User: The chemical problem is to cover a surface where greasy side chains lie among charges and strand backbone, without burying a polar group unpartnered. The target is a phosphotyrosine protein phosphatase I domain-containing protein from Nonlabens.

Target sequence: MKSQNRNGVPVVPKSLLVITSSASQIAYDDILRWCEQLKIDDKNLTVLNQVTDKKKFHEMDGIPFDEKSIKWNATVVDEQLVEALEKKHDLQILLIKDPDELATFVTIKAQAALKVAINDAREELYDLSINVSSNDKDVFVKEIAKYIKILTR

Starting minibinder: GEEELLSPEVPAYVLAMAAAADEAEEEGEEFDLDRVLNRIRVPRSKRSKNLAETVERNIEALEEEGGPKAEEIVRALRIVLRALRAR

The two are predicted to dock like this:
């Protein structure tokens, strides 16, 4: 969704898409906490989780994706992923630092009114970047949540 | 209920700065412009060459639109503008 037309940022987002990976420090429960703070119903939460092998994905919440989710010609073949990418979300958060080609493709393909990256360097992946540096996970999660709330007032 | 989107002409990063200034006021803290500028980034193609002028233009546009929501944002943007001019 590189060419999203911005007529304005939703004042009160009703849906959230999170693009993350199994390597992320941010747990699913942290994302649920963000939904509570933003007053987003968890049924309107979509989490895309990049994994190394979908067949070994057992206890992770969200929709797993790996290289087999997409054909060489960029056609998405995983039905859950197709449905998630066809939805139009109010807010998208990219949690993957330095995403590879697959995560980059998914992030661009996804549709959202506002795309936010966390500490991301590639400008094509976001409308805004929230840059937080902390070795303390609790501080890291709280600072991110603070700025997400600020962005969606 | 669900509120209408604010004026579509106000860029998201301008709204973010206003919201940060309003948050600082609500918490009784001094608005820290440099911290916000370090935390919130936009693509180079979207960056303003003169941020103070951009904020001024958005204040003027919101004042013409009017209404209580616009007035709240203008109040916050004047805090941002003062901080920008003090640099």
């Amino acid at each position: 969704m590189k060419s999203q037309n911005r007529n304005g940022v939703p004042v009160v987002p009703k849906s959230l898409l999170v693009i993350t990976s199994s390597a992320s420090q941010i747990a699913y429960d942290d994302i649920l906490r963000w939904c509570e703070q933003l007053k987003i119903d968890d049924k309107n939460l979509t989490v895309l989780n990049q994994v190394t092998d979908k067949k070994k994905f057992h206890e992770m919440d969200g929709i797993p994706f790996d290289e087999k989710s997409i054909k060489w010609n960029a056609t998405v073949v995983d039905e859950q992923l197709v449905e998630a990418l066809e939805k139009k979300h109010d807010l998208q958060i990219l949690l993957i630092k330095d995403p590879d080609e697959l995560a980059t493709f998914v992030t661009i393909k996804a549709q959202a009114a506002l795309k936010v990256a966390i500490n991301d360097a590639r400008e094509e992946l976001y409308d805004l970047s929230i840059n937080v540096s902390s070795n303390d996970k609790d501080v890291f999660v709280k600072e991110i949540a603070k700025y997400i709330k600020i962005l969606t007032r | 209920g669900e509120e209408e989107l604010l004026s579509p002409e106000v860029p998201a990063y301008v709204l973010a700065m206003a919201a940060a200034a309003d948050e600082a006021e609500e918490e009784g803290e001094e608005f820290d412009l440099d911290r916000v500028l370090n935390r919130i980034r936009v693509p180079r193609s979207k960056r303003s060459k003169n941020l103070a002028e951009t904020v001024e233009r958005n204040i003027e546009a919101l004042e013409e639109e009017g209404g209580p929501k616009a007035e709240e944002i203008v109040r916050a943007l004047r805090i941002v503008l003062r901080a920008l001019r003090a640099r």

Advisor: Every structure and binding outcome here is a computed prediction, with nothing measured. Each mutant changes the binder and is compared with the running best, initially the starting design.

User: Binder I40, in a loop, rests against target Y147. True or false: I40R would cost the binder some binding.

Advisor: True, binding is predicted to fall, and I40R is dropped. No reliable pose emerges, but a charged side chain plausibly suits this nonpolar contact poorly.

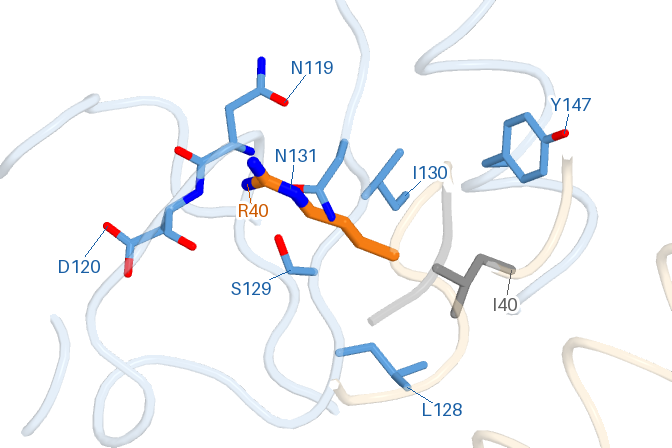
I40R laid onto the earlier pose near target L128, I130 and Y147, with the old side chain gray, the new one orange and target residues blue. In every panel, a dashed line is a polar contact in that particular model; the discussion ignores those that don't recur across predictions.

User: Y13, in the first helix, only grazes target L128. Is the Y13V variant going to bind worse?

Advisor: No, about equally in the prediction, so Y13 stays. Valine also grazes L128, suggesting the ring contributes little. Binder K46 and E72 gain salt bridges to target D127 and R153 without evident benefit.

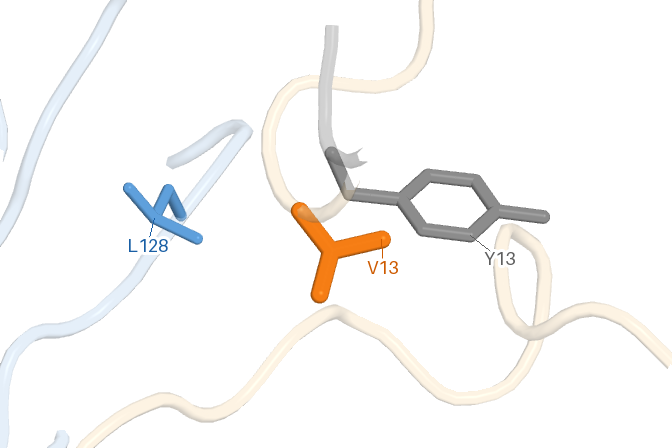
Y13V beside target L128.

User: Loop residue L5 brushes target V9, P10 and V11. In the second helix, N38 brushes target N131, while R39 hydrogen-bonds to N131's backbone, forms a salt bridge with target E143 and lies against Y147. Evaluate L5E+N38Y+R39F against the running best.

Advisor: It probably underperforms and is discarded, with no convincing pose. Phenylalanine cannot replace arginine's salt bridge, though the three mutations cannot be judged separately.

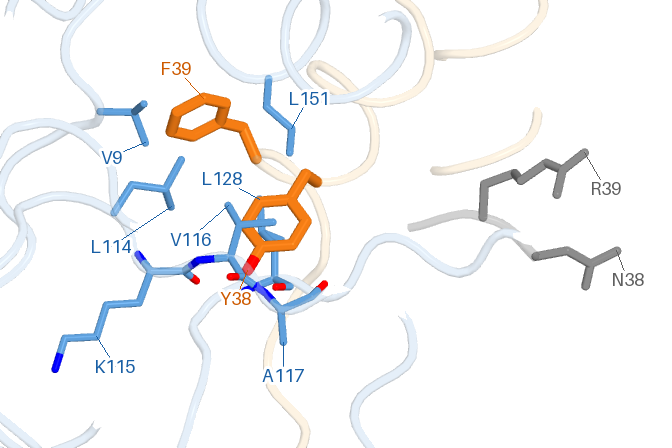
R39F and N38Y laid onto the earlier pose, with target V9, L114, L128 and L151.

User: Back to I40 and its contact with target Y147. True or false: I40Y would weaken binding.

Advisor: False; predicted binding improves greatly, making this the running best. The pose shifts, and Y40 packs against target I130 and E143 and hydrogen-bonds to E143. Binder L15 also reaches target P10, and K46 pairs with target D127. Tyrosine seems to suit this mixed patch by offering a ring for packing and a hydroxyl for the carboxylate.

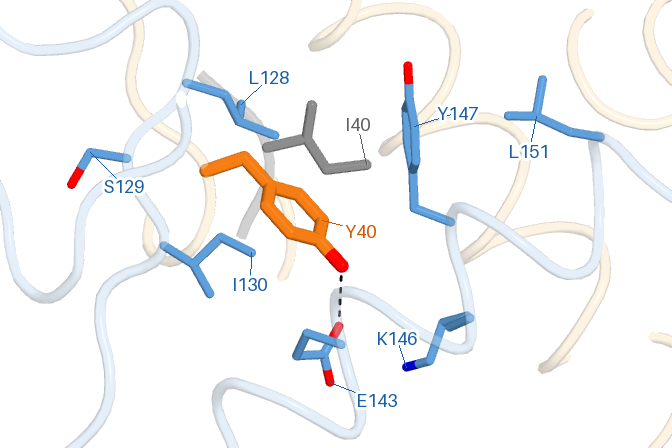
I40Y among target I130, E143 and Y147.

User: Binder loop residue V10 touches target G8. Is V10A going to bind worse?

Advisor: No, predicted binding is similar, and V10 stays. Alanine makes no lasting contact, so that touch appears dispensable.

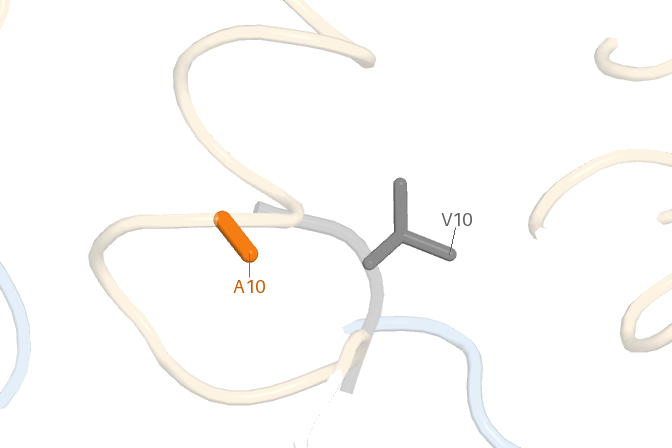
V10A, with the old binder laid onto the new pose and no target residue close enough to draw.

User: A12, in the first helix, packs against target Y147. N38 and R39 hydrogen-bond with target N131, and R39 also contacts I130 and pairs with E143. How does A12S+N38E+R39D compare?

Advisor: It probably underperforms and is set aside. S12 and E38 barely reach the target, while D39 keeps only the backbone bond to N131. Placing acids near target E143 plausibly replaces attraction with repulsion, but the serine may also matter.

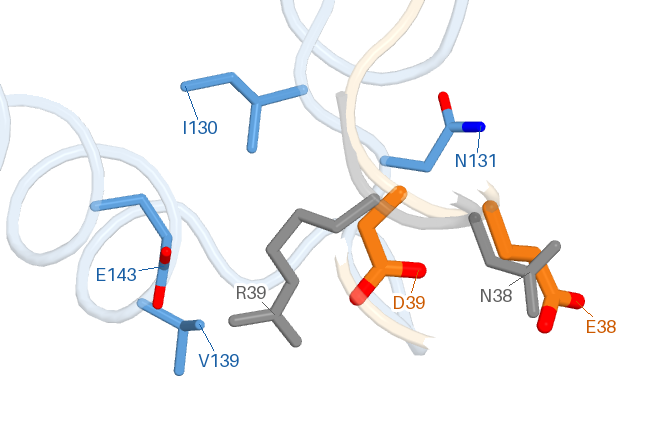
R39D and N38E near target I130, N131 and E143.

User: Loop residue R41 makes a backbone-to-backbone hydrogen bond with target S129. True or false: R41H would cost some binding.

Advisor: True, the prediction is weaker, so R41 stays. Histidine keeps that bond and adds one to target Y126, while binder L15 loses target P10. The contacts do not clearly explain the loss, though arginine's charge may suit nearby target D120.

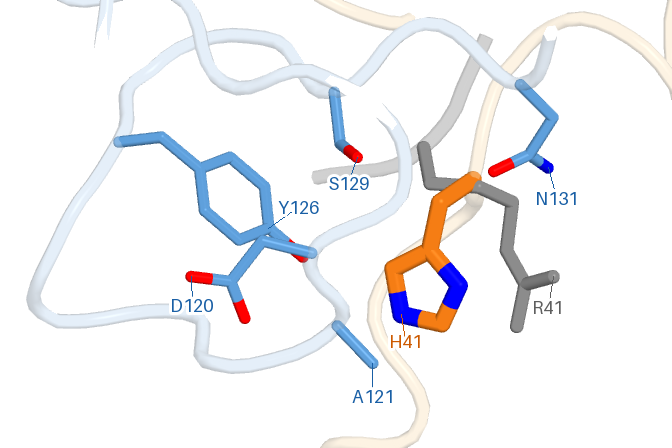
R41H near target D120, Y126 and S129.

User: Y40 contacts target I130 and E143, loop residue R44 makes a backbone hydrogen bond to target E123, and E65, in the third helix, touches target R6 and N7. Is Y40I+R44A+E65Q going to bind worse?

Advisor: Yes, it is predicted to, and is dropped. The pose shifts, with I40 against target Y147 and L151. A44 keeps the backbone bond, Q65 has no steady partner, and the first helix loses packing. Undoing the tyrosine is the likeliest cause, given its earlier gain alone.

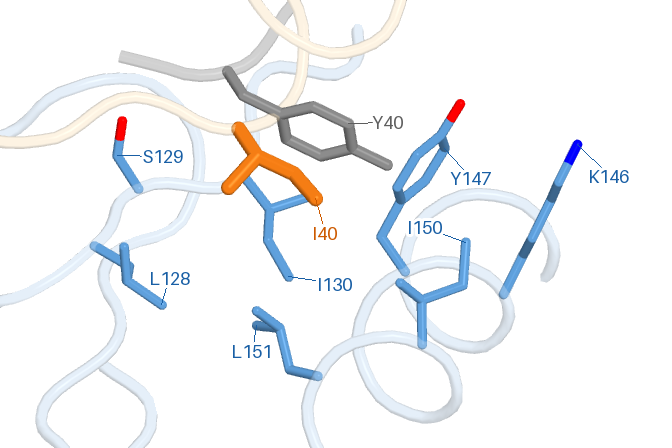
Y40I near target I130, Y147 and L151.

User: Binder P8, in the opening loop, has no steady target contact. Evaluate P8V.

Advisor: It probably outperforms the running best and replaces it. Valine only skims target G8, V9 and P10, but binder E9, V10 and L15 gain packing on target G8, P10 and L151, respectively. Removing proline's backbone constraint may let the loop settle closer.

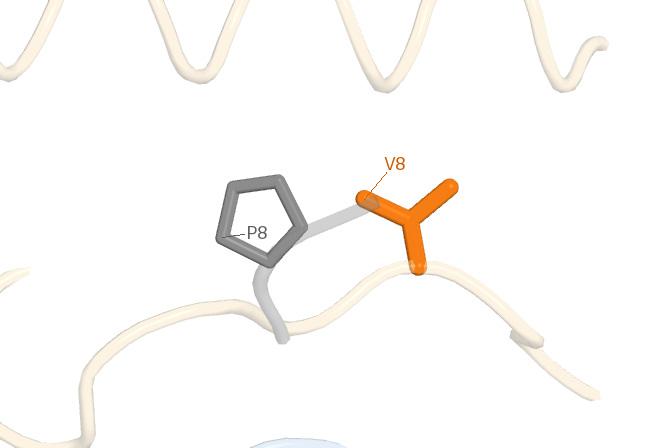
P8V, with the old binder laid onto the new pose and no target residue near enough to show.

User: Loop residue V42 lightly touches target Y126, D127 and L128. True or false: V42A would cost binding.

Advisor: False; predicted binding is retained, and the running best is unchanged. Alanine no longer reaches L128, but binder A16 does. Binder R44 gains a salt bridge to target E123, while V10 loses a backbone bond to target G8. These shifts may cancel.

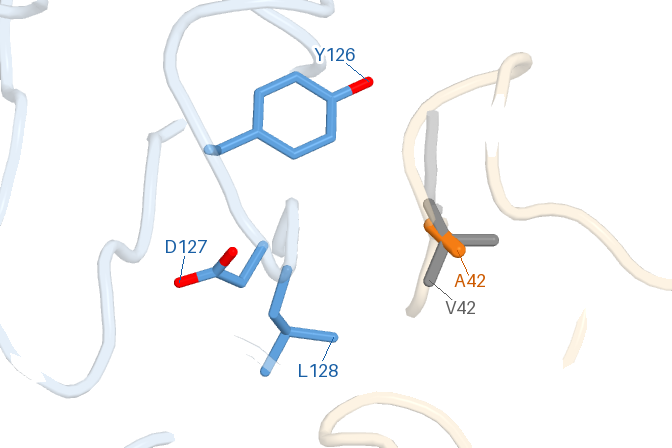
V42A beside target Y126, D127 and L128.

User: R44's backbone and loop residue R47's charge both engage target E123. K69, in the fourth helix, hydrogen-bonds to target T152's backbone. Is R44H+R47K+K69F going to bind worse?

Advisor: Yes, worse in the prediction, and it is discarded. H44 keeps the backbone bond, K47 loses the salt bridge, and F69 packs against target T152 and R153 without hydrogen bonding. Either lost polar contact could matter, as could the packing lost by binder V10 and L15.

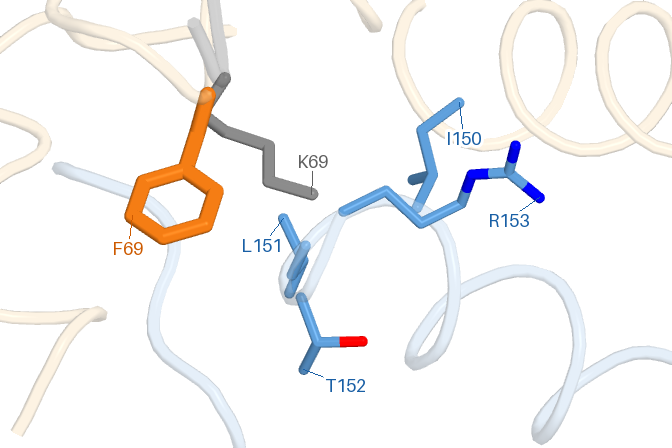
K69F near target I150, L151, T152 and R153.

User: A18, in the first helix, grazes target I150, while R39 and Y40 both engage target I130 and E143. Evaluate A18V+R39T+Y40A.

Advisor: It probably underperforms by a wide margin and is dropped, with no dependable pose. Losing both the salt bridge and the ring plausibly strips the interface's center, though no mutation is isolated.

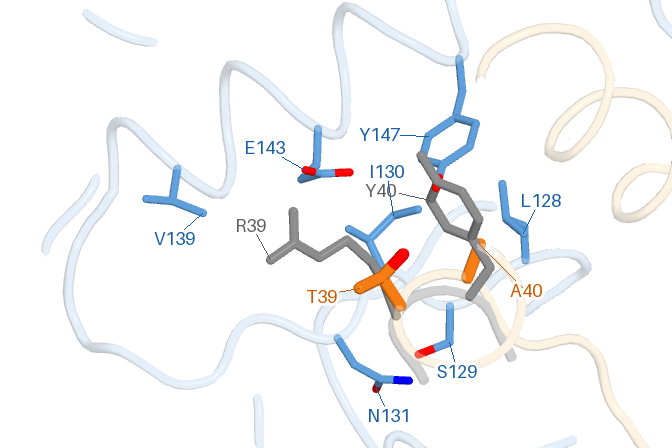
R39T and Y40A near target I130, N131, E143 and Y147.

User: A19, in the first helix, sits against target K146 and I150. N38 and R39 bond to target N131, and R39 pairs with E143. True or false: A19L+N38H+R39G would cost binding.

Advisor: True, the predicted loss is large, so it is not kept. The pose is again uncertain. Glycine removes the salt bridge and may loosen the helix, while leucine could crowd the space alanine fits.

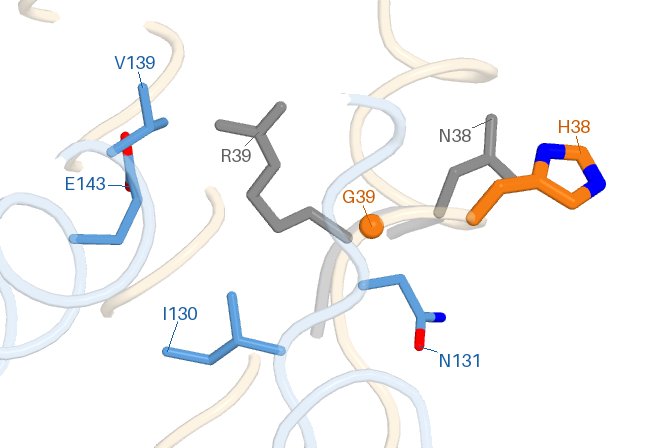
R39G and N38H near target I130, N131 and E143.

User: Loop residue L6 packs against target P10, Y40 hydrogen-bonds to target E143, and V42 skims target Y126 through L128. Is L6S+Y40F+V42I going to bind worse?

Advisor: Yes, far worse by prediction, and it is dropped. F40 packs against target L128 and I130 but has no hydroxyl for E143. S6 merely brushes target G8, and I42 resembles valine in its contacts. The missing hydroxyl and the lost leucine packing are both plausible causes.

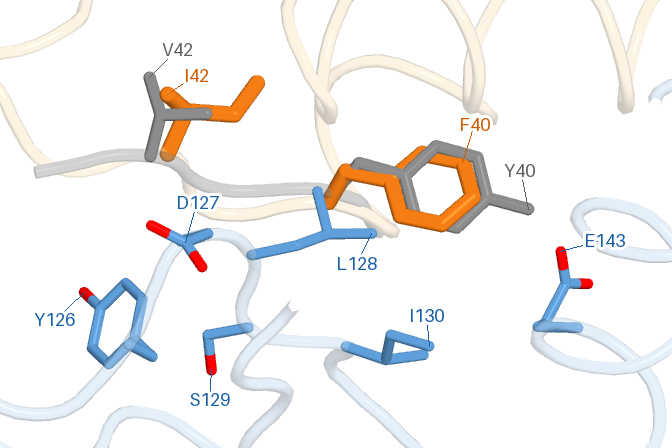
Y40F and V42I near target D127, L128, I130 and E143.

User: V36, in the second helix, has no steady target contact, nor does E65 now. V42 still skims target Y126 through L128. How does V36Y+V42A+E65Q compare?

Advisor: It probably outperforms the running best, and all three mutations carry forward. Y36 hydrogen-bonds to target K146, A42 makes only light contact, and Q65 has no steady partner. Binder A16, D22 and P43 gain packing, while R39 loses one bond to target N131. Since V42A alone was neutral, tyrosine's longer reach is an appealing explanation, but it is not isolated.

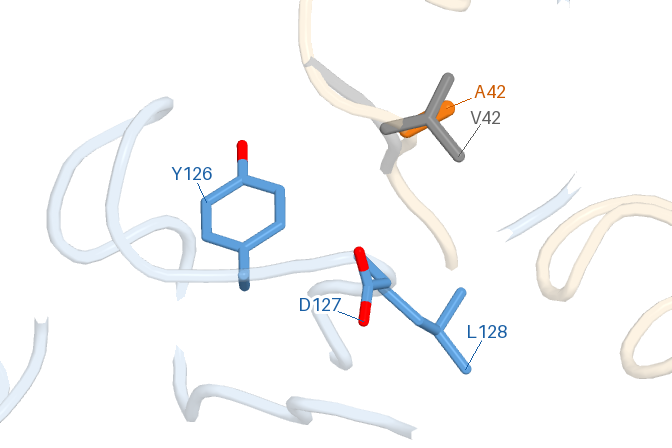
V42A in the triple mutant, beside target Y126, D127 and L128.

User: Y40 still packs against target I130 and hydrogen-bonds to E143. True or false: Y40W would cost binding.

Advisor: True, predicted binding falls sharply, so tyrosine stays. Tryptophan keeps those contacts and adds target L128, yet binder Y36 loses its bond to target K146, and A16 and D22 lose packing. The larger ring may displace its neighbors; a hydrogen bond to E143 is apparently not enough.

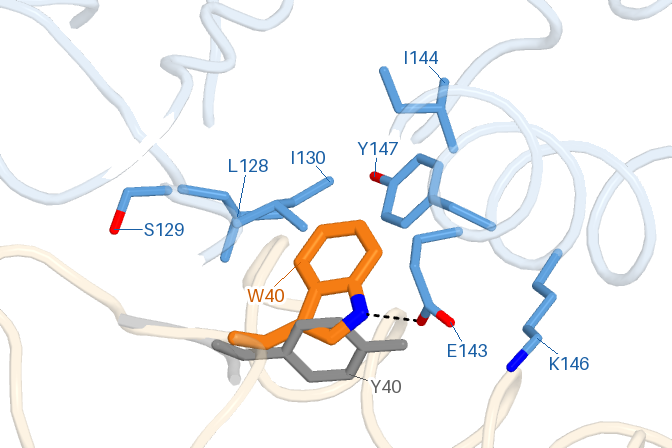
Y40W among target L128, I130, E143 and K146.

User: K69 now hydrogen-bonds to target I150's backbone and rests against L151. Is K69Q going to bind worse?

Advisor: No, about equally in the prediction, so K69 remains. Glutamine bonds to target L151's backbone instead, suggesting that a neutral donor can stand in for lysine.

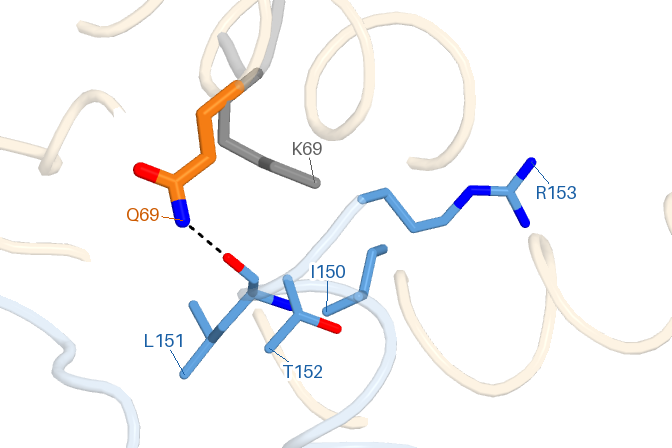
K69Q beside target I150, L151, T152 and R153.

User: Which design is best overall, and what does this target want?

Advisor: The best carries P8V+V36Y+I40Y+V42A+E65Q. It has a confidently modelled interface and is predicted to bind far better than the start.

Final sequence: GEEELLSVEVPAYVLAMAAAADEAEEEGEEFDLDRYLNRYRAPRSKRSKNLAETVERNIEALEEQGGPKAEEIVRALRIVLRALRAR

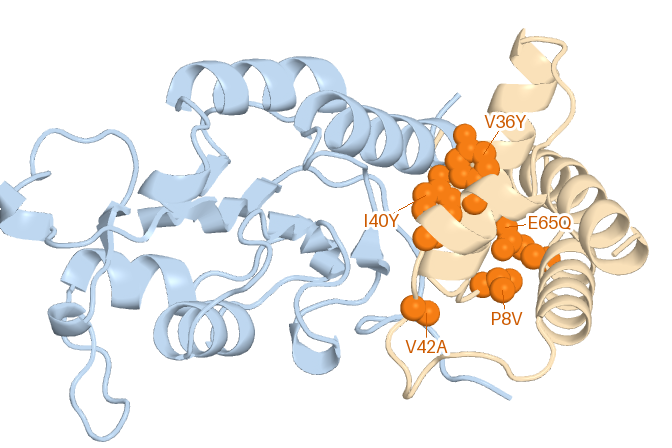
The final complex, with the target pale blue, the binder pale orange and side chains that differ from the start as orange spheres.

The predictions most clearly favor tyrosine at binder position 40, packing against target I130 and hydrogen-bonding to E143. Arginine, isoleucine and tryptophan all do less well there. Beside it they favor R39, paired with E143, although every mutant losing it carries other changes. Backbone bonds from binder 38, 39 and 41 hold target N131 and S129, and arginines at 41, 44 and 47 meet target D120 and E123.

Around that center, the favored design places nonpolar L15, A16 and A19 against the patch containing target L128, Y147, I150 and L151. Valine is preferred to proline at binder position 8, and Y36 reaching target K146 is promising. Positions 10, 13 and 42 tolerate smaller side chains, and 69 accepts glutamine. The predictions argue against removing the positive charge at 39 or 41, placing acids near target E143, or enlarging the ring at 40.